Researcher: The target is a DUF4019 domain-containing protein from Comamonas.

Target sequence: MIHRFPWLLGAALLAGAPQLLLAQERDSADEIIAAGFSVLQTIDGAQSNPRQIDPLWANTSAFVKTKMSQEEFITGIRQARARYGAISLRTWAGVIRVRHGAGSDLPEGLYANADFSTRLPNGSMIFEKVTFRQEPGGWRMIGYVPRENQ

Starting minibinder: DKYIIEFVVFFDDSTYRVDEVEIDGSETGGKAPYTAKDEDTGKTITVTLEFEPDDDDIVPFFYVIA

All structures and binding changes here are computed from predicted interfaces, not measured.

The first mutant is F7A, D56N and F62W. The binder's Phe7 touches target Ile96, Phe62 lies against target Lys129 and Arg147, and Asp56 has no steady partner.

Modeller: Predicted affinity is higher, making this the parent sequence. Ala7 still reaches Ile96, Asn56 grazes target Val145, and Trp62 adds Val145 to its partners. Binder Glu50 gains a salt bridge to Arg147. The broader ring may help, though no mutation is isolated.

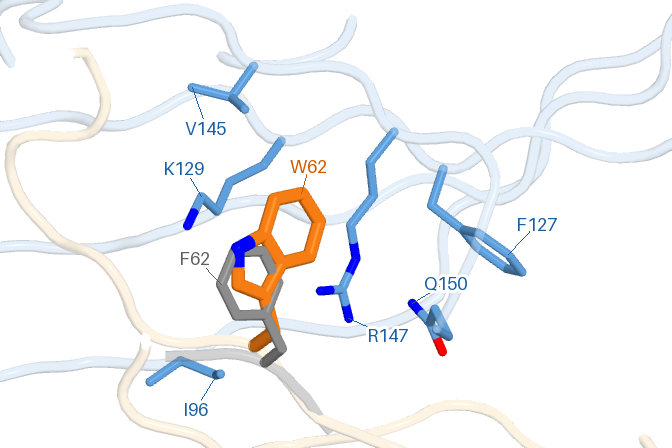
F62W near Lys129, Val145 and Arg147, with the old side chain gray, the new one orange and target residues blue. Dashes in these pictures mark polar contacts in a single prediction; the text counts only contacts that most of the models share.

Researcher: What about I4Y, R17Y, D57G and V59Y? Ile4 pairs with target Arg99, Arg17 is free, Asp57 bridges to target Lys129, and Val59 nestles among target Val98, Tyr111, Asn113 and Thr131.

Modeller: The modelled interface deteriorates. The binder shifts, Gly57 loses the bridge and Tyr59 finds no steady contact, suggesting that tyrosine is too bulky there.

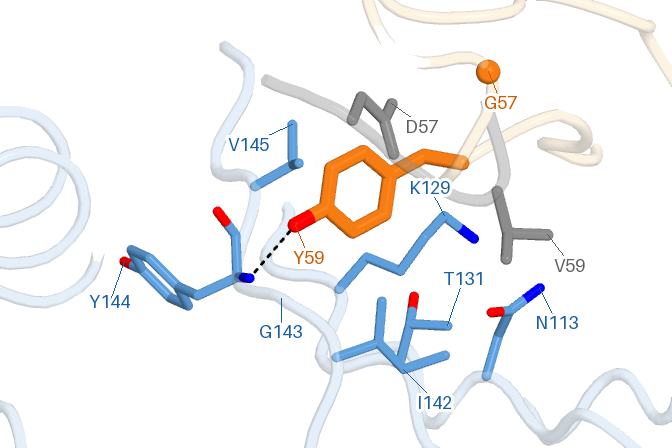
V59Y and D57G near target Asn113, Lys129 and Thr131.

Researcher: Next come I5V, Y34F, V59N and F61I. Ile5 touches target Val98 and Tyr34 is free. Val59 and Phe61 also touch Val98, and their backbones hydrogen-bond to target Asn113 and Lys129.

Modeller: Predicted affinity is lower. The binder moves and those backbone bonds disappear, although Asn59 bonds to target Thr131. Valine and phenylalanine probably seat this segment better.

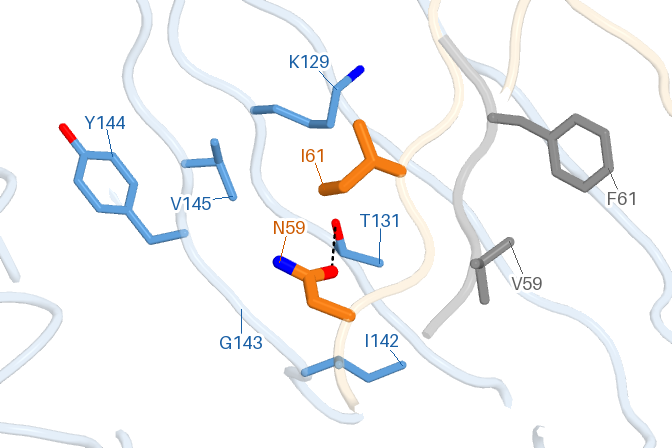
V59N and F61I near target Lys129 and Thr131, with the old binder laid onto the new pose.

Researcher: And P60V, Y63I and V64A? Pro60 skims target Lys129 and Val64 touches target Gln150. Tyr63 contacts target Ile96 and Asp115 and hydrogen-bonds to the target backbone at Ala93 and Gly94.

Modeller: This mutant has lower predicted affinity. Ile63 keeps only Ile96, and binder Asp57 loses its salt bridge. Isoleucine lacks tyrosine's reach and hydroxyl, a plausible cause.

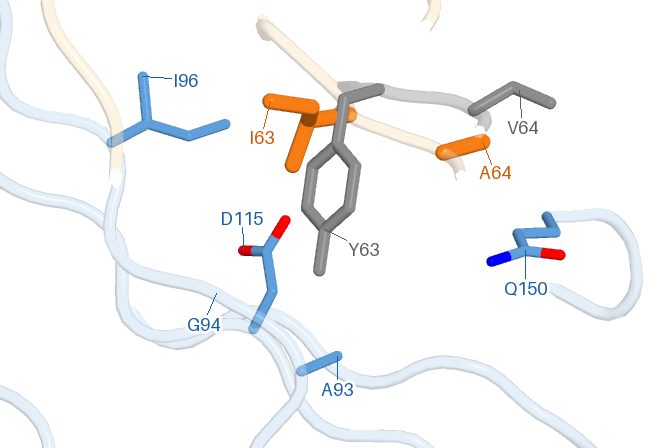
Y63I and V64A near target Ala93, Gly94, Ile96 and Gln150.

Researcher: Consider T15Y, D57Q, W62Y and V64S. Thr15 brushes target Trp92, Asp57 pairs with Lys129, Trp62 spans Lys129, Val145 and Arg147, and Val64 meets Gln150.

Modeller: The modelled interface deteriorates sharply. Tyr15 rests on Trp92, but neutral Gln57 cannot form the salt bridge and Tyr62 misses Val145. Both losses may contribute.

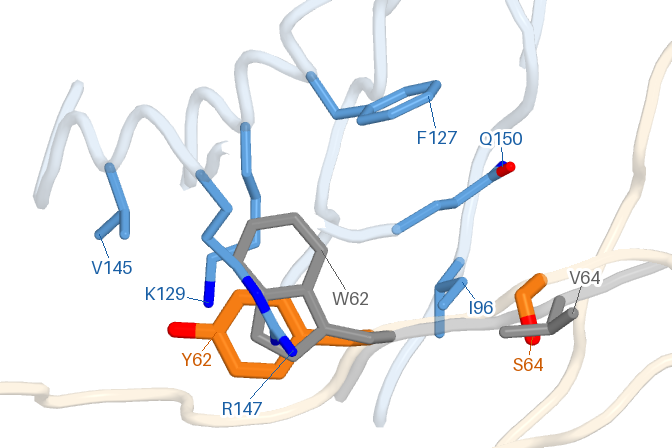
W62Y and V64S near target Lys129, Val145, Arg147 and Gln150.

Researcher: How about K2S, V8F and W62D? Lys2 grazes the target around Arg99, Val8 pairs with target Val95 through its backbone, and Trp62 covers Lys129, Val145 and Arg147.

Modeller: Predicted affinity falls. Phe8 reaches target Trp92 and Asp62 bridges to Lys129, but binder Glu50 and Glu52 both lose Arg147. The tryptophan may help position that arginine.

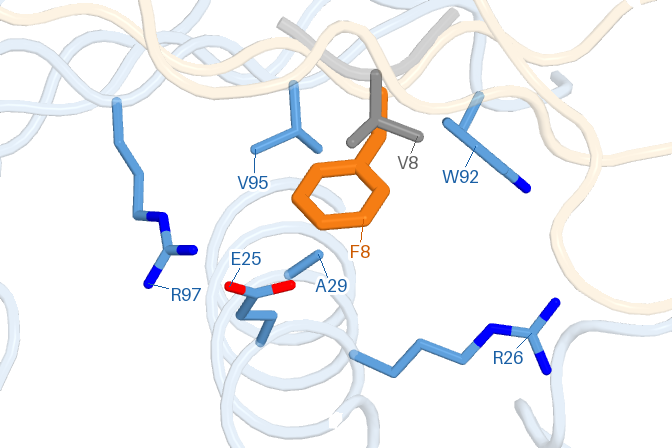
V8F near target Glu25, Ala29 and Trp92.

Researcher: Then E6K, E52D and F61M? Glu6 and Glu52 form salt bridges with target Arg97 and Arg147, while Phe61 lies on target Ile96 and Val98.

Modeller: Predicted affinity is far lower. No reliable binding arrangement emerges, so contacts cannot explain it, though Lys6 could repel Arg97.

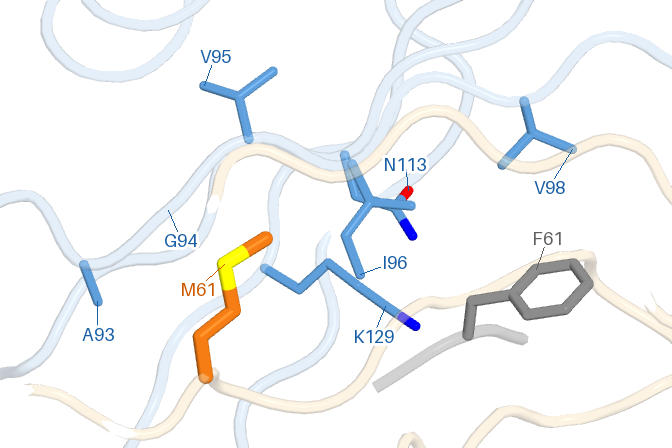
F61M near target Ile96 and Val98, laid onto the earlier design's pose.

Researcher: What of E6Q and F10G? Glu6 bridges to target Arg97, and Phe10 covers target Thr91, Trp92 and Ala93.

Modeller: The modelled interface is about as good as before, and the parent sequence stays. The side-chain contacts vanish, but backbone hydrogen bonds to Arg97 and Ala93 persist. Strand pairing apparently does much of the work here.

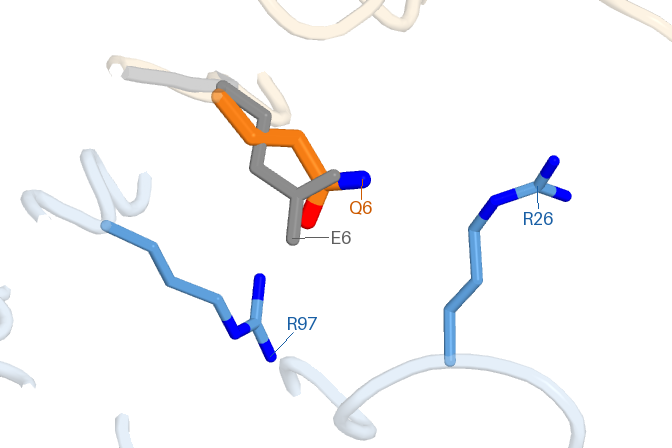
E6Q near target Arg26 and Arg97.

Researcher: Now K2Q and I58K. Lys2 lightly touches target residues Arg99 to Gly101, and Ile58 sits against target Phe63, Leu106 and Ile142.

Modeller: The modelled interface deteriorates. Gln2 remains peripheral, while Lys58 has no steady partner, probably because a charge suits that hydrophobic patch poorly.

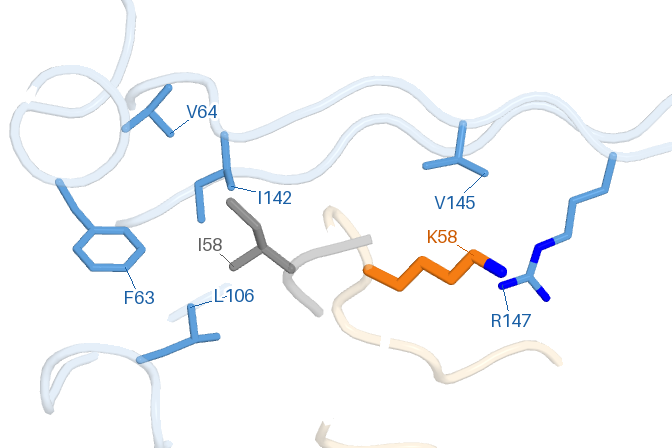
I58K near target Phe63, Leu106 and Ile142.

Researcher: And E6I, L49R and I58F? Glu6 pairs with target Arg97, Leu49 skims target Ile96, and Ile58 occupies that same patch.

Modeller: Predicted affinity drops steeply. The binder cannot be placed reliably, leaving the cause open. Arg49 might disturb the fold, or Phe58 might crowd the patch.

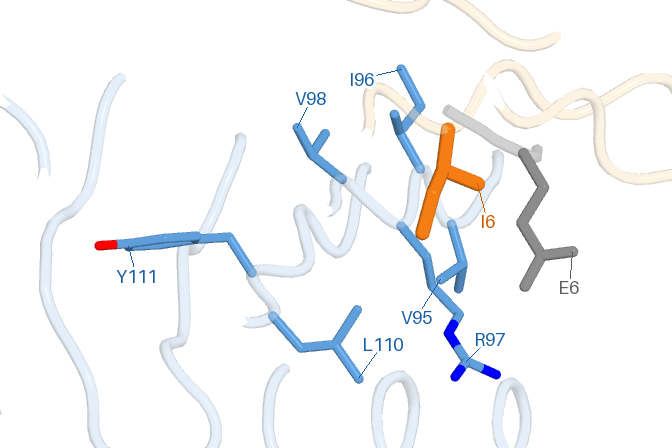
E6I near target Arg97, laid onto the earlier design's pose.

Researcher: Take N56H, D57N and I58L, all in one binder loop. The original residues meet target Val145, Lys129 and the Leu106 patch, respectively.

Modeller: Here the modelled interface deteriorates greatly, with no dependable placement to inspect. Removing Asp57's charge again accompanies a loss, but again other mutations come with it.

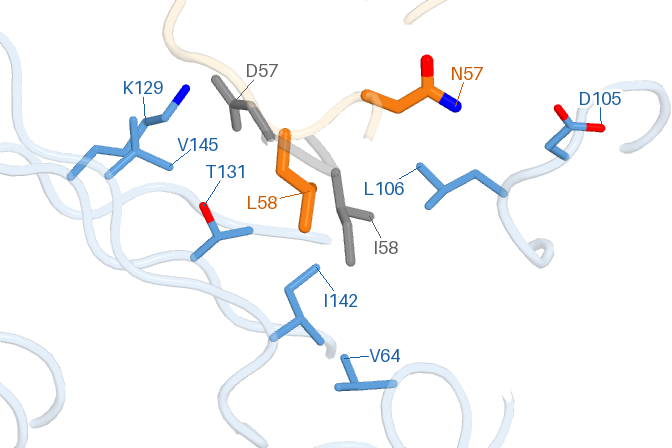
I58L and D57N near target Leu106, Lys129 and Ile142, laid onto the earlier design's pose.

Researcher: What happens with A7L and F10Y? Ala7 touches target Ile96, and Phe10 lies along target Thr91 to Ala93.

Modeller: Predicted affinity is much lower. Leu7 keeps Ile96, but the binder shifts, and Tyr10 hydrogen-bonds to target Asp30 while losing the backbone bond to Ala93. Its hydroxyl may pull the strand away, or leucine may crowd it.

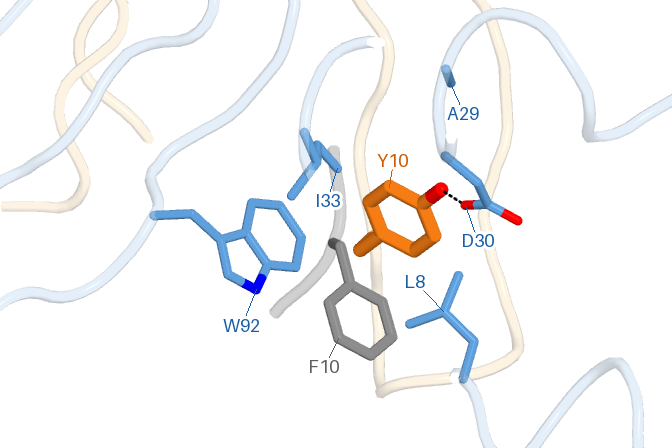
F10Y near target Asp30, Ile33 and Trp92, with the old binder laid onto the new pose.

Researcher: And F10Y with I58A? The parent's Phe10 contacts target Trp92, and Ile58 contacts target Leu106 and Ile142.

Modeller: The modelled interface deteriorates severely, and no trustworthy complex forms. Tyrosine is suspect again, although alanine could also leave the patch underfilled.

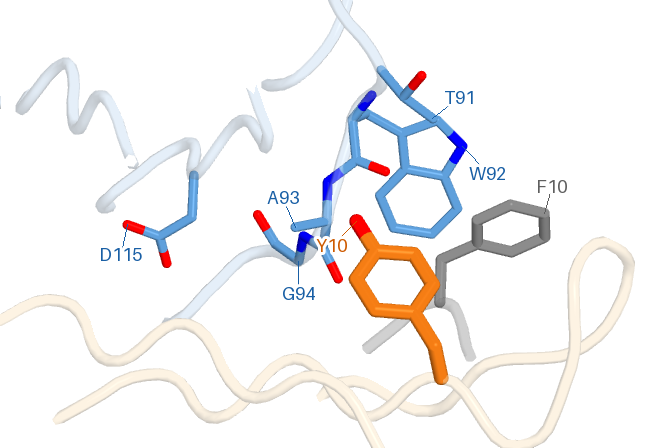
F10Y near target Trp92 and Ala93, laid onto the earlier design's pose.

Researcher: Next, I5V and L49F. Ile5 rests on target Val98, and Leu49 just reaches target Ile96.

Modeller: Predicted affinity is essentially unchanged, so neither is kept. Val5 retains Val98. Phe49 settles against Ile96 as binder Phe61 loses it, perhaps an even trade.

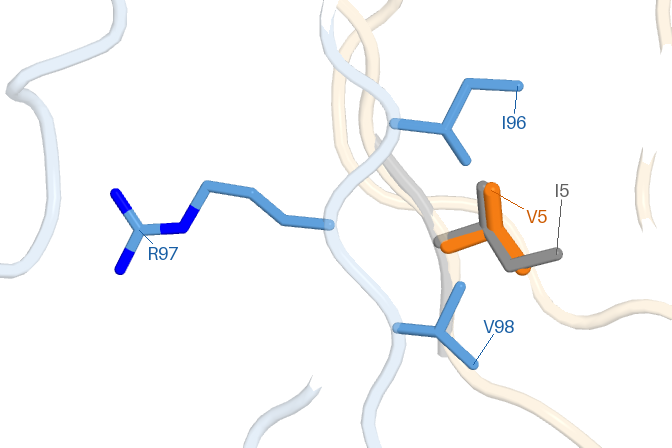
I5V near target Val98.

Researcher: What about E6D and V8E? Glu6 bridges to target Arg97, while Val8 offers backbone pairing with target Val95.

Modeller: The modelled interface improves, and this becomes the parent sequence. Asp6 and Glu8 both bridge to Arg97 and keep their backbone bonds. Alternate strand residues point the same way, so the acids can share the arginine, which seemingly outweighs Asp6's closeness to target Glu25.

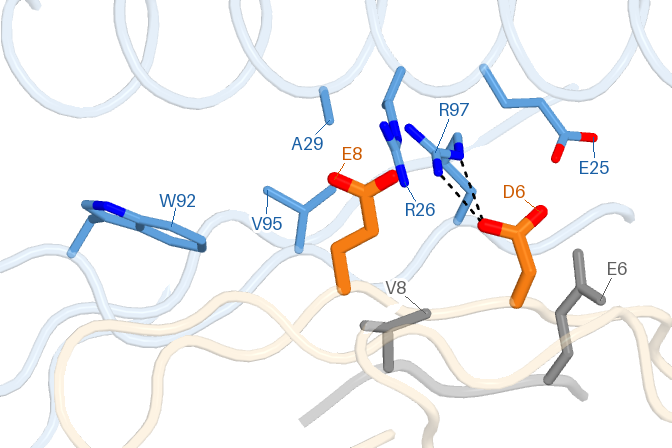
V8E and E6D near target Glu25, Val95 and Arg97.

Researcher: Then E8R, E20K, P60N and V64A? Glu8 pairs with target Arg97, Glu20 lies near target Glu25, Pro60 brushes Lys129 and Val64 touches Gln150.

Modeller: Predicted affinity is far lower. Without a credible complex the reason is uncertain, but both charge reversals could repel the target's arginines.

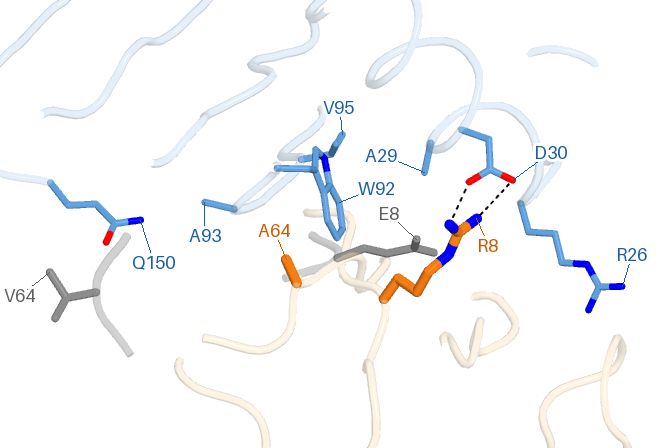
E8R and V64A near target Arg26, Val95 and Gln150, among others.

Researcher: How do I5V, F10L, E39D and I58V fare? Ile5 touches target Val98, Phe10 meets Trp92 and Ala93, Glu39 grazes target Arg26, and Ile58 contacts Leu106 and Ile142.

Modeller: Predicted affinity is higher, giving a new parent sequence. Asp39 forms a salt bridge with Arg26, while the smaller hydrophobic residues keep their main partners. The bridge may explain the gain, but it is not tested alone.

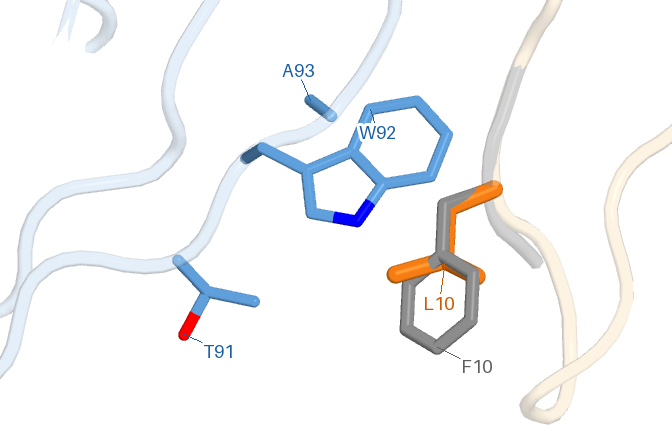
F10L near target Thr91, Trp92 and Ala93.

Researcher: And Y3K, V5K, V9M and V58A? Tyr3 and Val5 share target Val98, Tyr3 also touches target His100, Val9 skims Trp92 to Gly94, and Val58 meets Leu106 and Ile142.

Modeller: The modelled interface deteriorates drastically, with no reliable fit to examine. Plausibly, lysines cover Val98 poorly and clash electrostatically with the arginines flanking it.

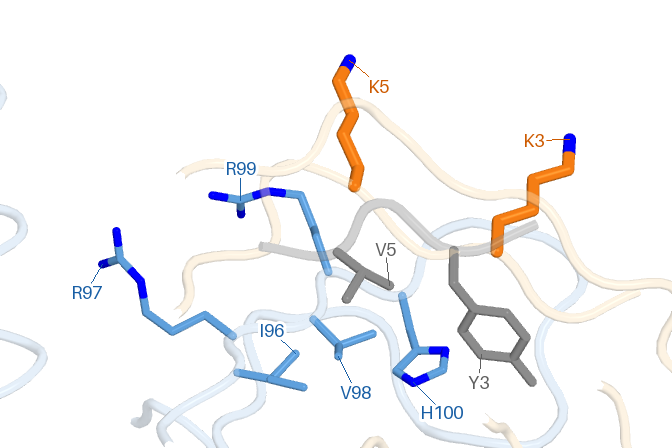
Y3K and V5K near target Arg97, Val98, Arg99 and His100.

Researcher: Which design is best overall?

Modeller: The one carrying I5V, E6D, F7A, V8E, F10L, E39D, D56N, I58V and F62W. Its interface is confidently modelled, and its predicted affinity is far higher than at the start.

Final sequence: DKYIVDAEVLFDDSTYRVDEVEIDGSETGGKAPYTAKDDDTGKTITVTLEFEPDDNDVVPFWYVIA

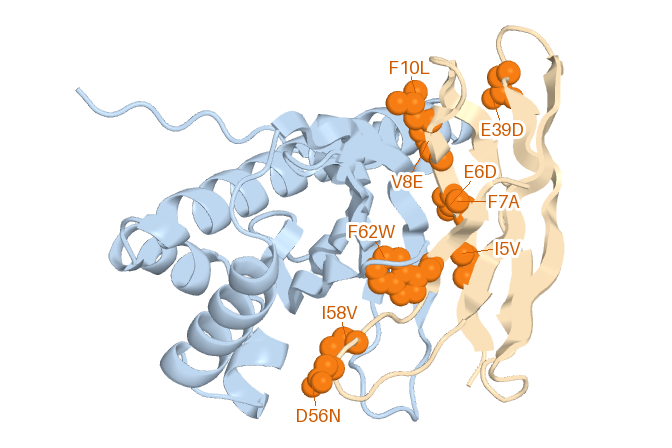
The final complex, with the target pale blue, the binder pale orange and side chains that differ from the start as orange spheres.

Researcher: So what does this target want from a binder?

Modeller: The predictions favor a strand whose backbone at binder positions 4, 6, 8 and 10 pairs with target Arg99, Arg97, Val95 and Ala93. Tyr3, Val5 and Ala7 cover the target's hydrophobic Val98 and Ile96. Acids face the target's basic residues: binder 6 and 8 at Arg97, 20 at Arg99, 39 at Arg26, 50 and 52 at Arg147, and 57 at Lys129.

They also favor valine or isoleucine at binder 58, valine at 59, and the aromatic run of Phe61, Trp62 and Tyr63. They disfavor positive charges along the pairing strand, tyrosine at 10, loss of the acid at 57, and charged, bulky or tiny side chains at 58. Because the mutations come in groups, each single-position preference remains an inference.